User: What is the target?

Reply: It is a DRBM domain-containing protein from the fungal family Phanerochaetaceae, possibly just one domain of it. The binder is a nanobody.

User: Here are the sequences, each numbered sequentially along its chain.

Target: MAEPTHWRLQLNNLLQISWGVHSLRWEQSQTGSQHSSPWVAVAFIQNVEWGRGQAHSLGAAKEEAARVAYRALYRHLYHVDP

Starting nanobody: QVQLQESGGGLVQAGGSLRLSCAASGSTFGINIMGWYRQAPGKEREFVAAIIRGGRTNYADSVKGRFTISRDNAKNTVYLQMNSLKPEDTAVYYCAVLKLRPGAYVYWGQGTQVTVSS

Predicted structure:
Amino acid sequence: MAEPTHWRLQLNNLLQISWGVHSLRWEQSQTGSQHSSPWVAVAFIQNVEWGRGQAHSLGAAKEEAARVAYRALYRHLYHVDP
Amino acid sequence: QVQLQESGGGLVQAGGSLRLSCAASGSTFGINIMGWYRQAPGKEREFVAAIIRGGRTNYADSVKGRFTISRDNAKNTVYLQMNSLKPEDTAVYYCAVLKLRPGAYVYWGQGTQVTVSS
């Protein structure tokens, strides 16, 4: 079920009206088998890490990474927090 | 649903000025970011300028010092004052707005042509 905030959607939309959605790429990995939050997702914008998340599912890890990246990008573009 | 109507485009000589306007109507509550983008034939759409509700702005390097973005929050209208125009500024200029809530939507206008002759 879709989350009300949808941080990946919000990040895509912020990029759509700034640096372009094509500047975003994802890397993801799974940590060791005994980690309670095994998924790591990293958002790269213009080949620089802008957000990172770790969670028990890949979707949740991406949402956290997107939240971090969104806030960092917004602050970079407009010099205030969203 | 937000509707965007651009105006102010046209033909102008190099060195001249134009002022673009974009009025947002419909469900305009929650519009946070308003901006201008342009697309020349055969090129990707590129960012020109954007302004948030609080008045802070961001400009593409290629237009800094020549273009000024402003907004009238009461009229839900964003403006782009374009001075010292160059032939390289020739493009279709698009207005865009970002609503943060509900749904985090981006809305685009239909575009207005700006042509700068040498």
């Amino acid at each position: 079920m879709a989350e009300p905030t949808h941080w990946r959607l919000q990040l895509n939309n912020l990029l759509q009206i700034s640096w372009g959605v094509h500047s975003l790429r994802w890397e993801q990995s799974q940590t060791g088998s005994q980690h309670s939050s095994p998924w790591v997702a990293v958002a790269f914008i213009q080949n620089v890490e802008w957000g990172r998340g770790q969670a028990h599912s890949l979707g949740a890890a991406k949402e956290e990474a997107a939240r971090v990246a969104y806030r960092a990008l917004y602050r970079h573009l407009y010099h205030v927090d969203p | 649903q937000v509707q965007l109507q651009e105006s102010g485009g046209g033909l102008v000589q190099a060195g001249g000025s134009l002022r673009l306007s974009c009025a947002a109507s419909g469900s305009t509550f929650g519009i946070n970011i308003m901006g201008w983008y342009r697309q020349a034939p055969g090129k990707e759409r590129e960012f020109v300028a954007a302004i948030i509700r609080g008045g802070r702005t961001n400009y593409a390097d290629s237009v800094k010092g020549r273009f000024t973005i402003s907004r009238d929050n009461a009229k839900n209208t964003v403006y782009l004052q374009m001075n010292s125009l160059k032939p390289e500024d020739t493009a279709v200029y698009y207005c865009a707005v970002l609503k943060l809530r509900p749904g985090a939507y981006v809305y685009w206008g239909q575009g207005t042509q700006v042509t700068v002759s040498s």

Where is the site?

Reply: It spans two helical stretches of the target, Gln10 to Ile17 and Tyr70 to Tyr78, plus the loop residues Ser18, His79 and Val80. All structures and binding effects discussed here are computed, not measured.

User: How does the nanobody fare with Ile33→Leu + Arg56→Phe?

Reply: Ile33 in CDR1 rests against target Ile17 and Tyr78, and Arg56 in CDR2 against Val80. The pair is a large predicted loss. No reliable bound arrangement emerges, so neither mutation can be singled out. The starting design remains the baseline.

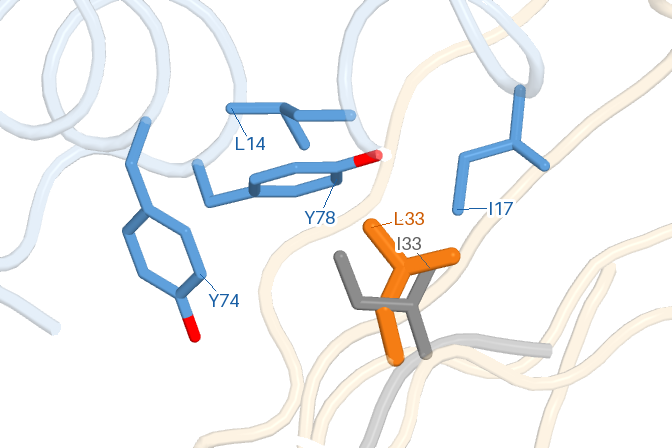
Ile33→Leu with target Leu14, Ile17, Tyr74 and Tyr78, showing the old side chain in gray, the new in orange and target residues in blue. Each close-up shows one of several predicted models, with close polar atoms joined by dashes; a bond that most other predictions lack is treated as absent in the text.

User: What about Ile52→Met + Arg101→Gln?

Reply: Ile52 in CDR2 contacts target Tyr74 and Tyr78, while Arg101 in CDR3 only grazes Pro4. This candidate is predicted to bind far more weakly, and its placement is too uncertain to interpret.

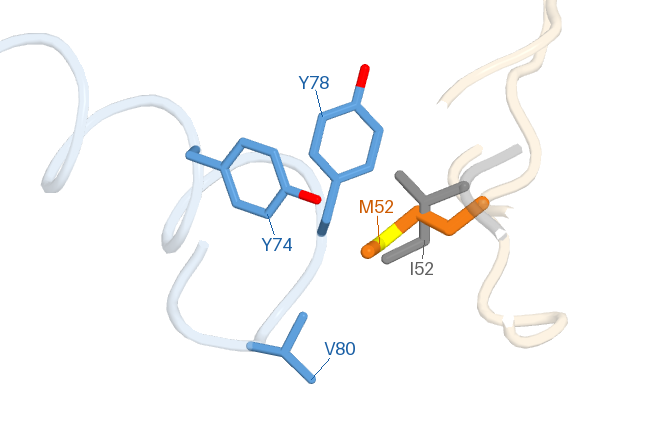
Ile52→Met with target Tyr74, Tyr78 and Val80.

User: Leu98 in CDR3 leans on target Ile17. What does Leu98→Ile do?

Reply: It is predicted to be deleterious, and the complex cannot be modelled with confidence. The two side chains are equally large and hydrophobic, so branching closer to the backbone may spoil the fit.

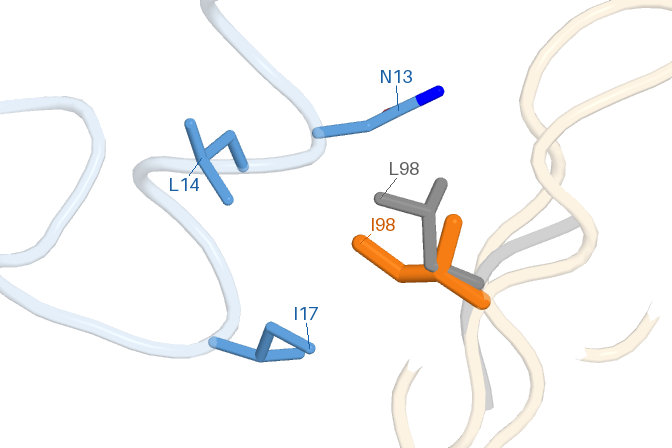
Leu98→Ile with target Asn13, Leu14 and Ile17.

User: And Asn58→Arg?

Reply: Asn58 in CDR2 lies against target Tyr78. The mutation is predicted to be neutral, so the baseline stands. Arginine reaches target Ser18 and Leu77 instead, perhaps an even trade.

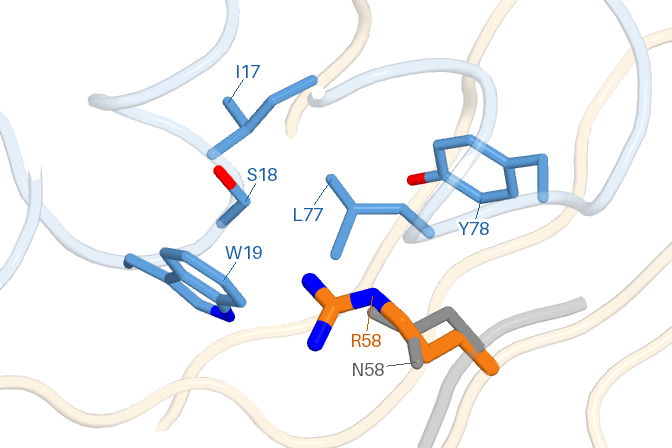
Asn58→Arg with target Ile17, Ser18, Trp19, Leu77 and Tyr78.

User: What happens with Arg56→Tyr + Leu98→Val?

Reply: These replace the residues touching target Val80 and Ile17, respectively. The calculation strongly disfavors the pair and gives no dependable placement. Valine branches early, like isoleucine, but its effect cannot be separated from tyrosine's.

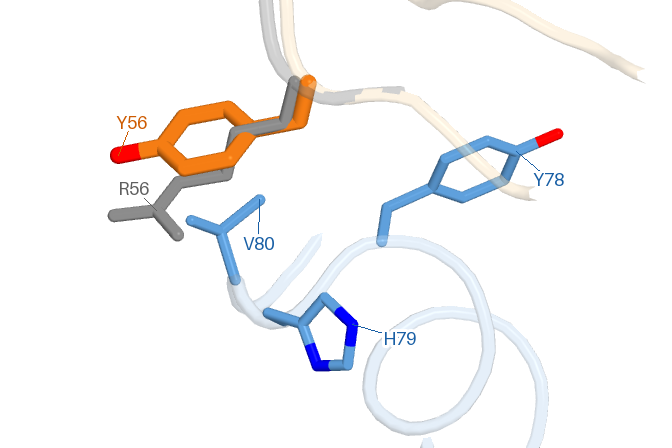
Arg56→Tyr with target Tyr78, His79 and Val80.

User: How about Arg56→Asn?

Reply: Arg56 has target Val80 as its only partner. This candidate is predicted to bind more tightly and becomes the baseline. Asn56 sits against target Tyr78 and hydrogen-bonds to its backbone. A short amide probably suits this spot, since backbone groups near a helix end often lack partners within the helix.

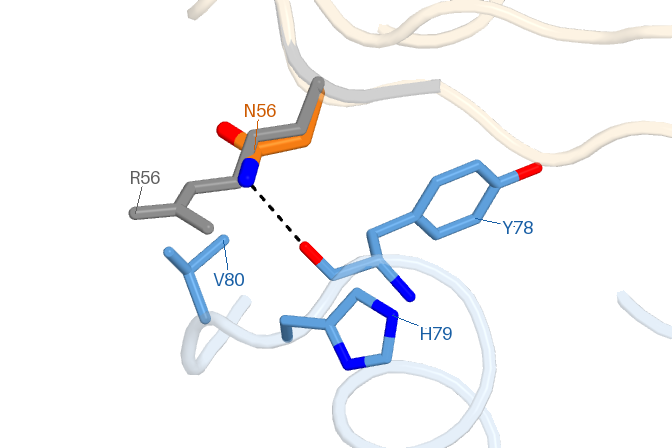
Arg56→Asn with target Tyr78, His79 and Val80.

User: What does Arg101→His do?

Reply: Arg101 brushes target Ala2, Glu3 and Pro4. Predicted binding is essentially unchanged, and the mutation is not kept. Histidine makes no lasting contact, suggesting that those glancing touches contribute little.

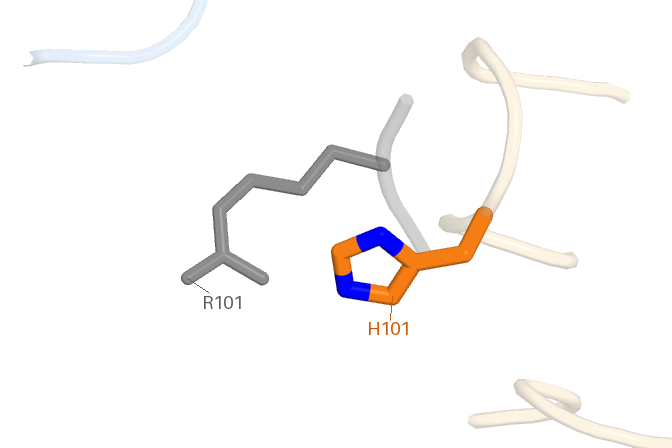
Arg101→His with the old binder laid onto the new pose and no target residue close enough to draw.

User: And Asn56→Phe + Val106→Ile?

Reply: Asn56 bonds to the target's Tyr78 backbone, and Val106 in CDR3 nestles against Asn13, Gln16 and Ile17. The candidate is expected to be a weaker binder, with no trustworthy bound structure. Phenylalanine's side chain cannot make that hydrogen bond, though extra bulk at 106 could also matter.

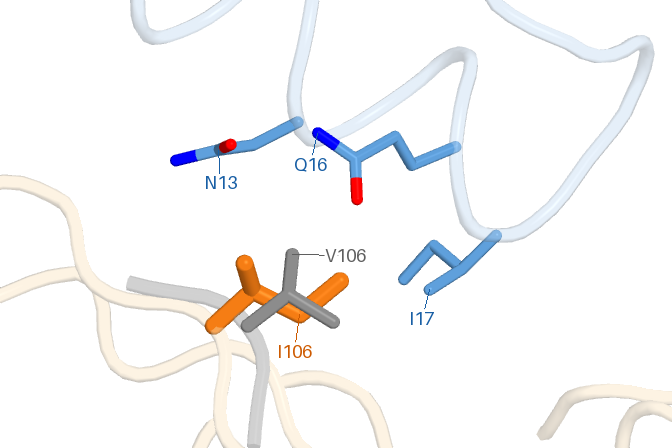
Val106→Ile with target Asn13, Gln16 and Ile17.

User: Asn58 touches target Tyr78. What comes of Asn58→Val?

Reply: A predicted loss. Valine still touches Tyr78, and the framework even adds contacts: Tyr37 meets target Gln16 and hydrogen-bonds to its backbone, while Phe47 meets Ile17. The contacts do not explain this result.

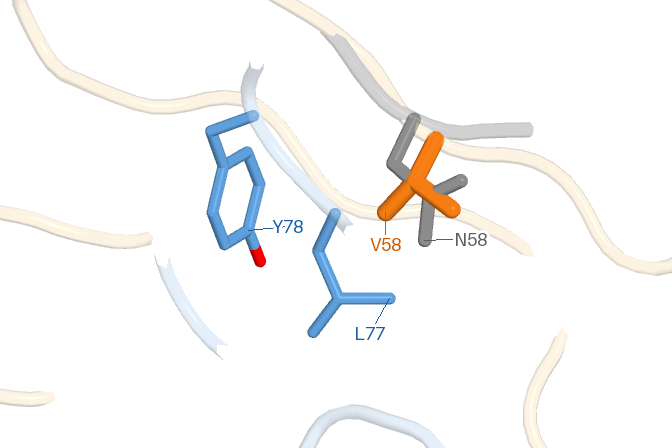
Asn58→Val with target Leu77 and Tyr78.

User: What about Asn32→Asp + Arg101→Val?

Reply: Asn32 in CDR1 hydrogen-bonds to target Tyr74, and Arg101 skims the target's N-terminus. Together the mutations are predicted to be beneficial, and both join the baseline. Asp32 keeps the bond, binder Ile33 now also touches Tyr74, and Val101 has no consistent partner. A carboxylate may accept the tyrosine's hydrogen bond better, but either mutation could be responsible.

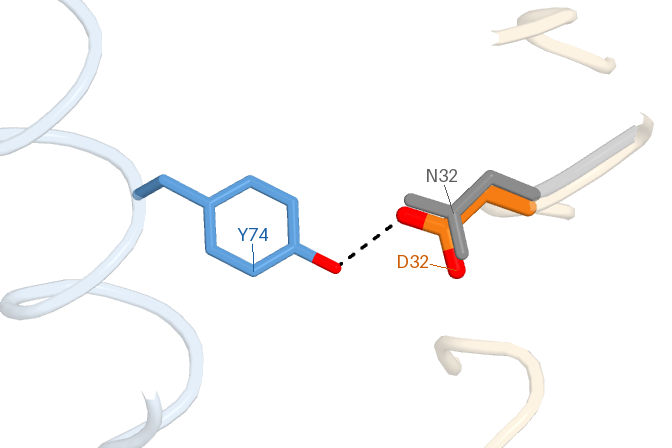
Asn32→Asp with target Tyr74.

User: What does Ile52→Met do by itself?

Reply: Ile52 rests against target Tyr74 and Tyr78. Methionine is strongly disfavored by the calculation, again without a credible placement. It could therefore account for the earlier result with Arg101→Gln. A longer, flexible chain may fit the two rings less well than compact isoleucine.

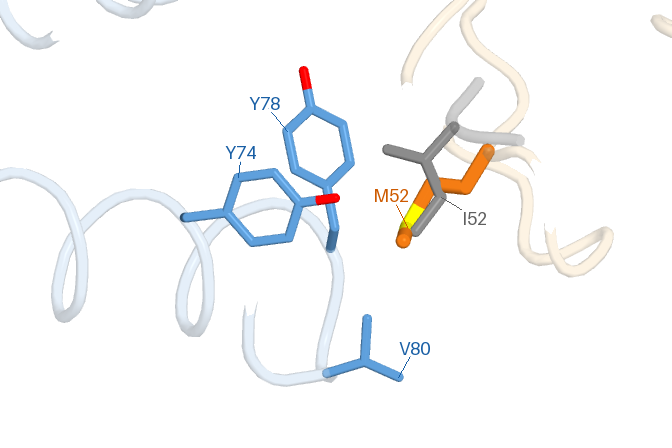
Ile52→Met with target Tyr74, Tyr78 and Val80.

User: And Ile52→Trp, facing those same tyrosines?

Reply: This candidate is expected to be a much weaker binder. Tryptophan touches both rings, hydrogen-bonds to Tyr74 and reaches target Val80, but binder Asn56 and Asn58 no longer nestle against Tyr78. Its bulk probably displaces these neighbors.

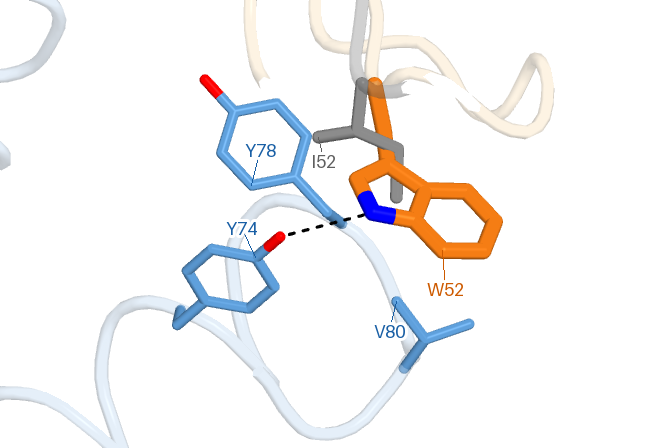
Ile52→Trp with target Tyr74, Tyr78 and Val80.

User: How does Asp32→Asn + Arg53→Ser compare?

Reply: Asp32 bonds to target Tyr74, whereas Arg53 in CDR2 has no regular target contact. The pair is predicted to bind more weakly. Asn32 retains the bond, and Ser53 also lacks a steady partner. This fits a preference for an acid at 32, although an indirect role for Arg53 remains possible.

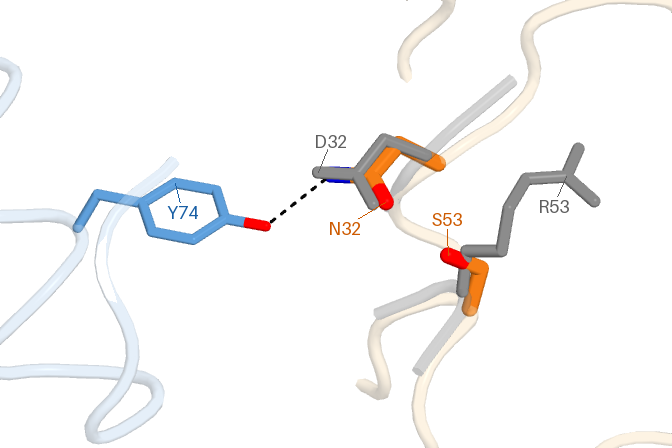
Asp32→Asn + Arg53→Ser with target Tyr74.

User: What about Asn58→Gln?

Reply: Asn58 lies beside target Tyr78, and lengthening it is predicted to be deleterious. Glutamine contacts Leu77 instead. Leaving Tyr78 cannot be the whole reason, since arginine also leaves it with no predicted cost, while valine stays and is disfavored.

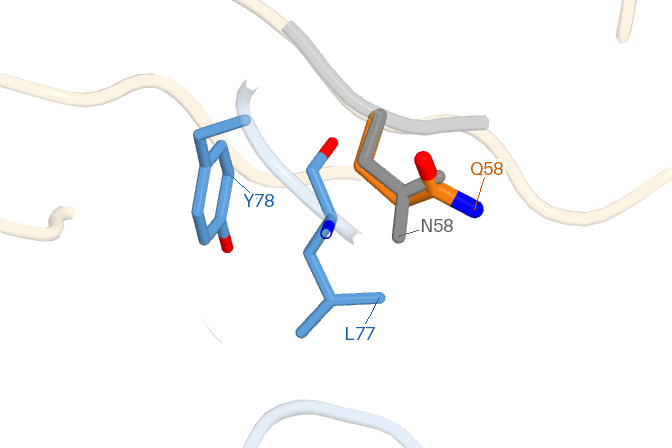
Asn58→Gln with target Leu77 and Tyr78.

User: And Asn56→Lys?

Reply: Asn56 touches target Tyr78 and bonds to its backbone. Lysine brings a large predicted loss. It keeps the touch but not the bond. Binder Val106 also loses target Ile17, while Tyr37 gains Gln16 and Phe47 gains Ile17. Like arginine, lysine may be too long to make asparagine's bond.

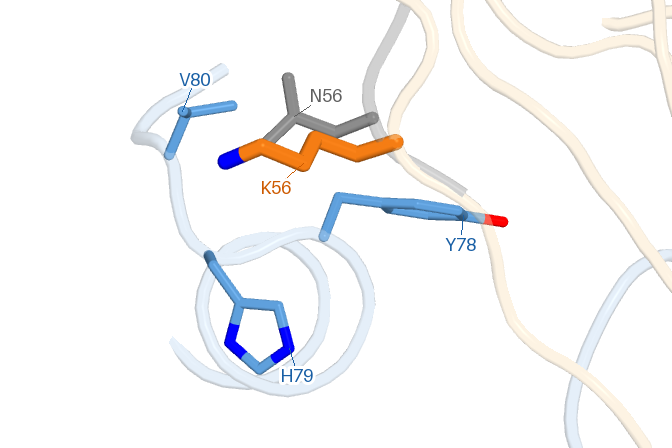
Asn56→Lys with target Tyr78, His79 and Val80.

User: What happens with Ile52→Ala + Leu98→Ala?

Reply: Ile52 contacts both target tyrosines, and Leu98 now meets Asn13 and Ile17. The calculation disfavors this candidate. Ala52 keeps only Tyr78 and Ala98 scarcely reaches Ile17, although binder Asp32 settles against Tyr74. Lost hydrophobic contact is the likely cost, with each position's share unknown.

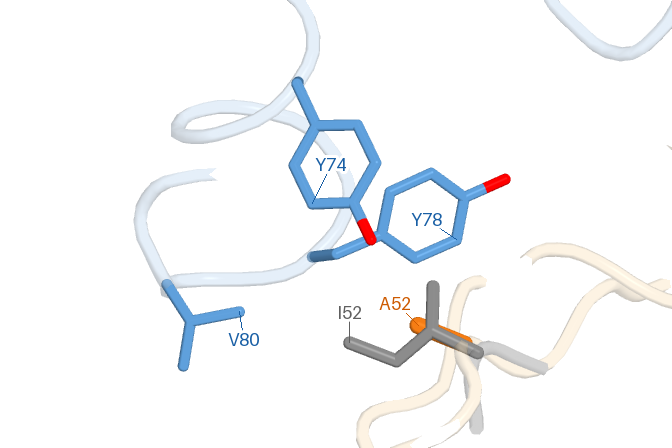
Ile52→Ala with target Tyr74, Tyr78 and Val80.

User: Asp32 hydrogen-bonds to target Tyr74. How does Asp32→Glu fare?

Reply: It is predicted to be neutral, so aspartate stays. Glutamate preserves the bond, while binder Ile33 loses its contact with Tyr74. Either acid seems able to serve here.

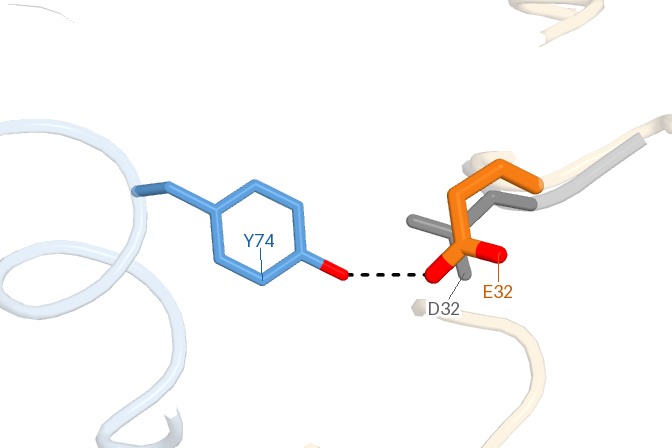
Asp32→Glu with target Tyr74.

User: What about Tyr105→Gly?

Reply: Tyr105 in CDR3 only grazes target Asn13. The mutation is a predicted gain and enters the baseline. Gly105 also grazes Asn13, binder Ala104 loses its backbone hydrogen bond to that residue, and framework Trp108 loses its close packing against target Gln16 but keeps its hydrogen bond. These contacts do not explain the gain, though glycine may let the loop relax.

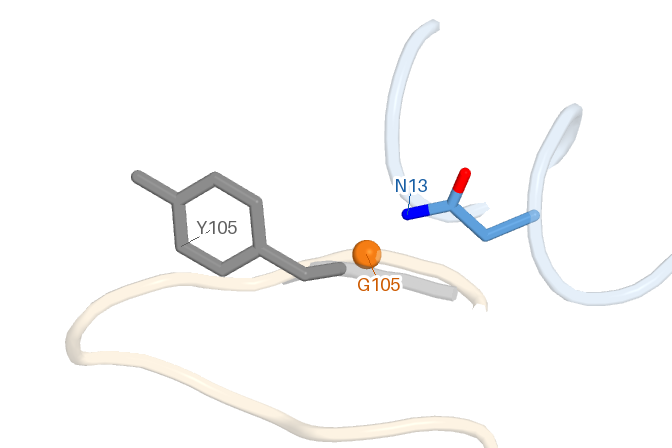
Tyr105→Gly with target Asn13.

User: Which design is best overall?

Reply: The one carrying Asn32→Asp + Arg56→Asn + Arg101→Val + Tyr105→Gly. It is predicted to bind far more tightly than the starting nanobody, and its interface is modelled with confidence.

Final sequence: QVQLQESGGGLVQAGGSLRLSCAASGSTFGIDIMGWYRQAPGKEREFVAAIIRGGNTNYADSVKGRFTISRDNAKNTVYLQMNSLKPEDTAVYYCAVLKLVPGAGVYWGQGTQVTVSS

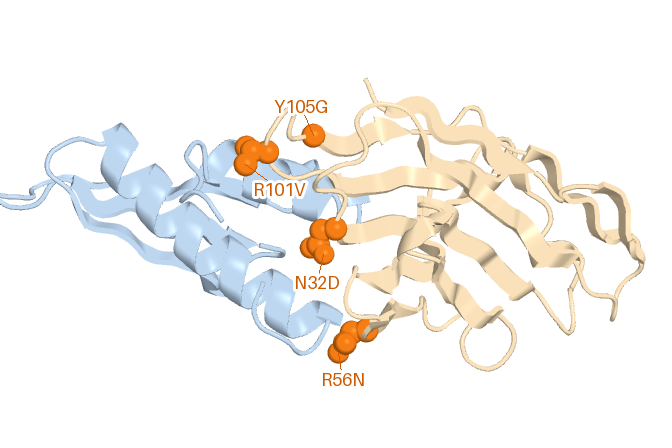
The final complex, with the target in pale blue, the binder in pale orange and side chains that differ from the start as orange spheres.

User: So what does this target want from a binder?

Reply: The predictions favor close-fitting aliphatic side chains over target Ile17, Tyr74 and Tyr78, edged by hydrogen bonds. Binder Ile33 touches all three, Ile52 meets both tyrosines, and Ala50 and Asn58 adjoin Tyr78. Leu98 and Val106 cover the helix around target Asn13 and Ile17. Of these, only 52, 58 and 98 are tested singly.

For hydrogen bonds, they favor asparagine at 56 for the target's Tyr78 backbone and, less certainly, an acid at 32 for Tyr74. Framework Tyr37 and Trp108, never varied, bond to the target's Ile17 backbone and Gln16. Glycine is preferred to tyrosine at 105, and 101 appears tolerant.

The calculations argue against methionine or tryptophan at 52, isoleucine at 98, lysine or arginine at 56, and valine or glutamine at 58. Aromatics at 56 and alanines at 52 and 98 are also disfavored, though only seen in pairs of mutations. Extra contacts alone are a poor guide to predicted binding here.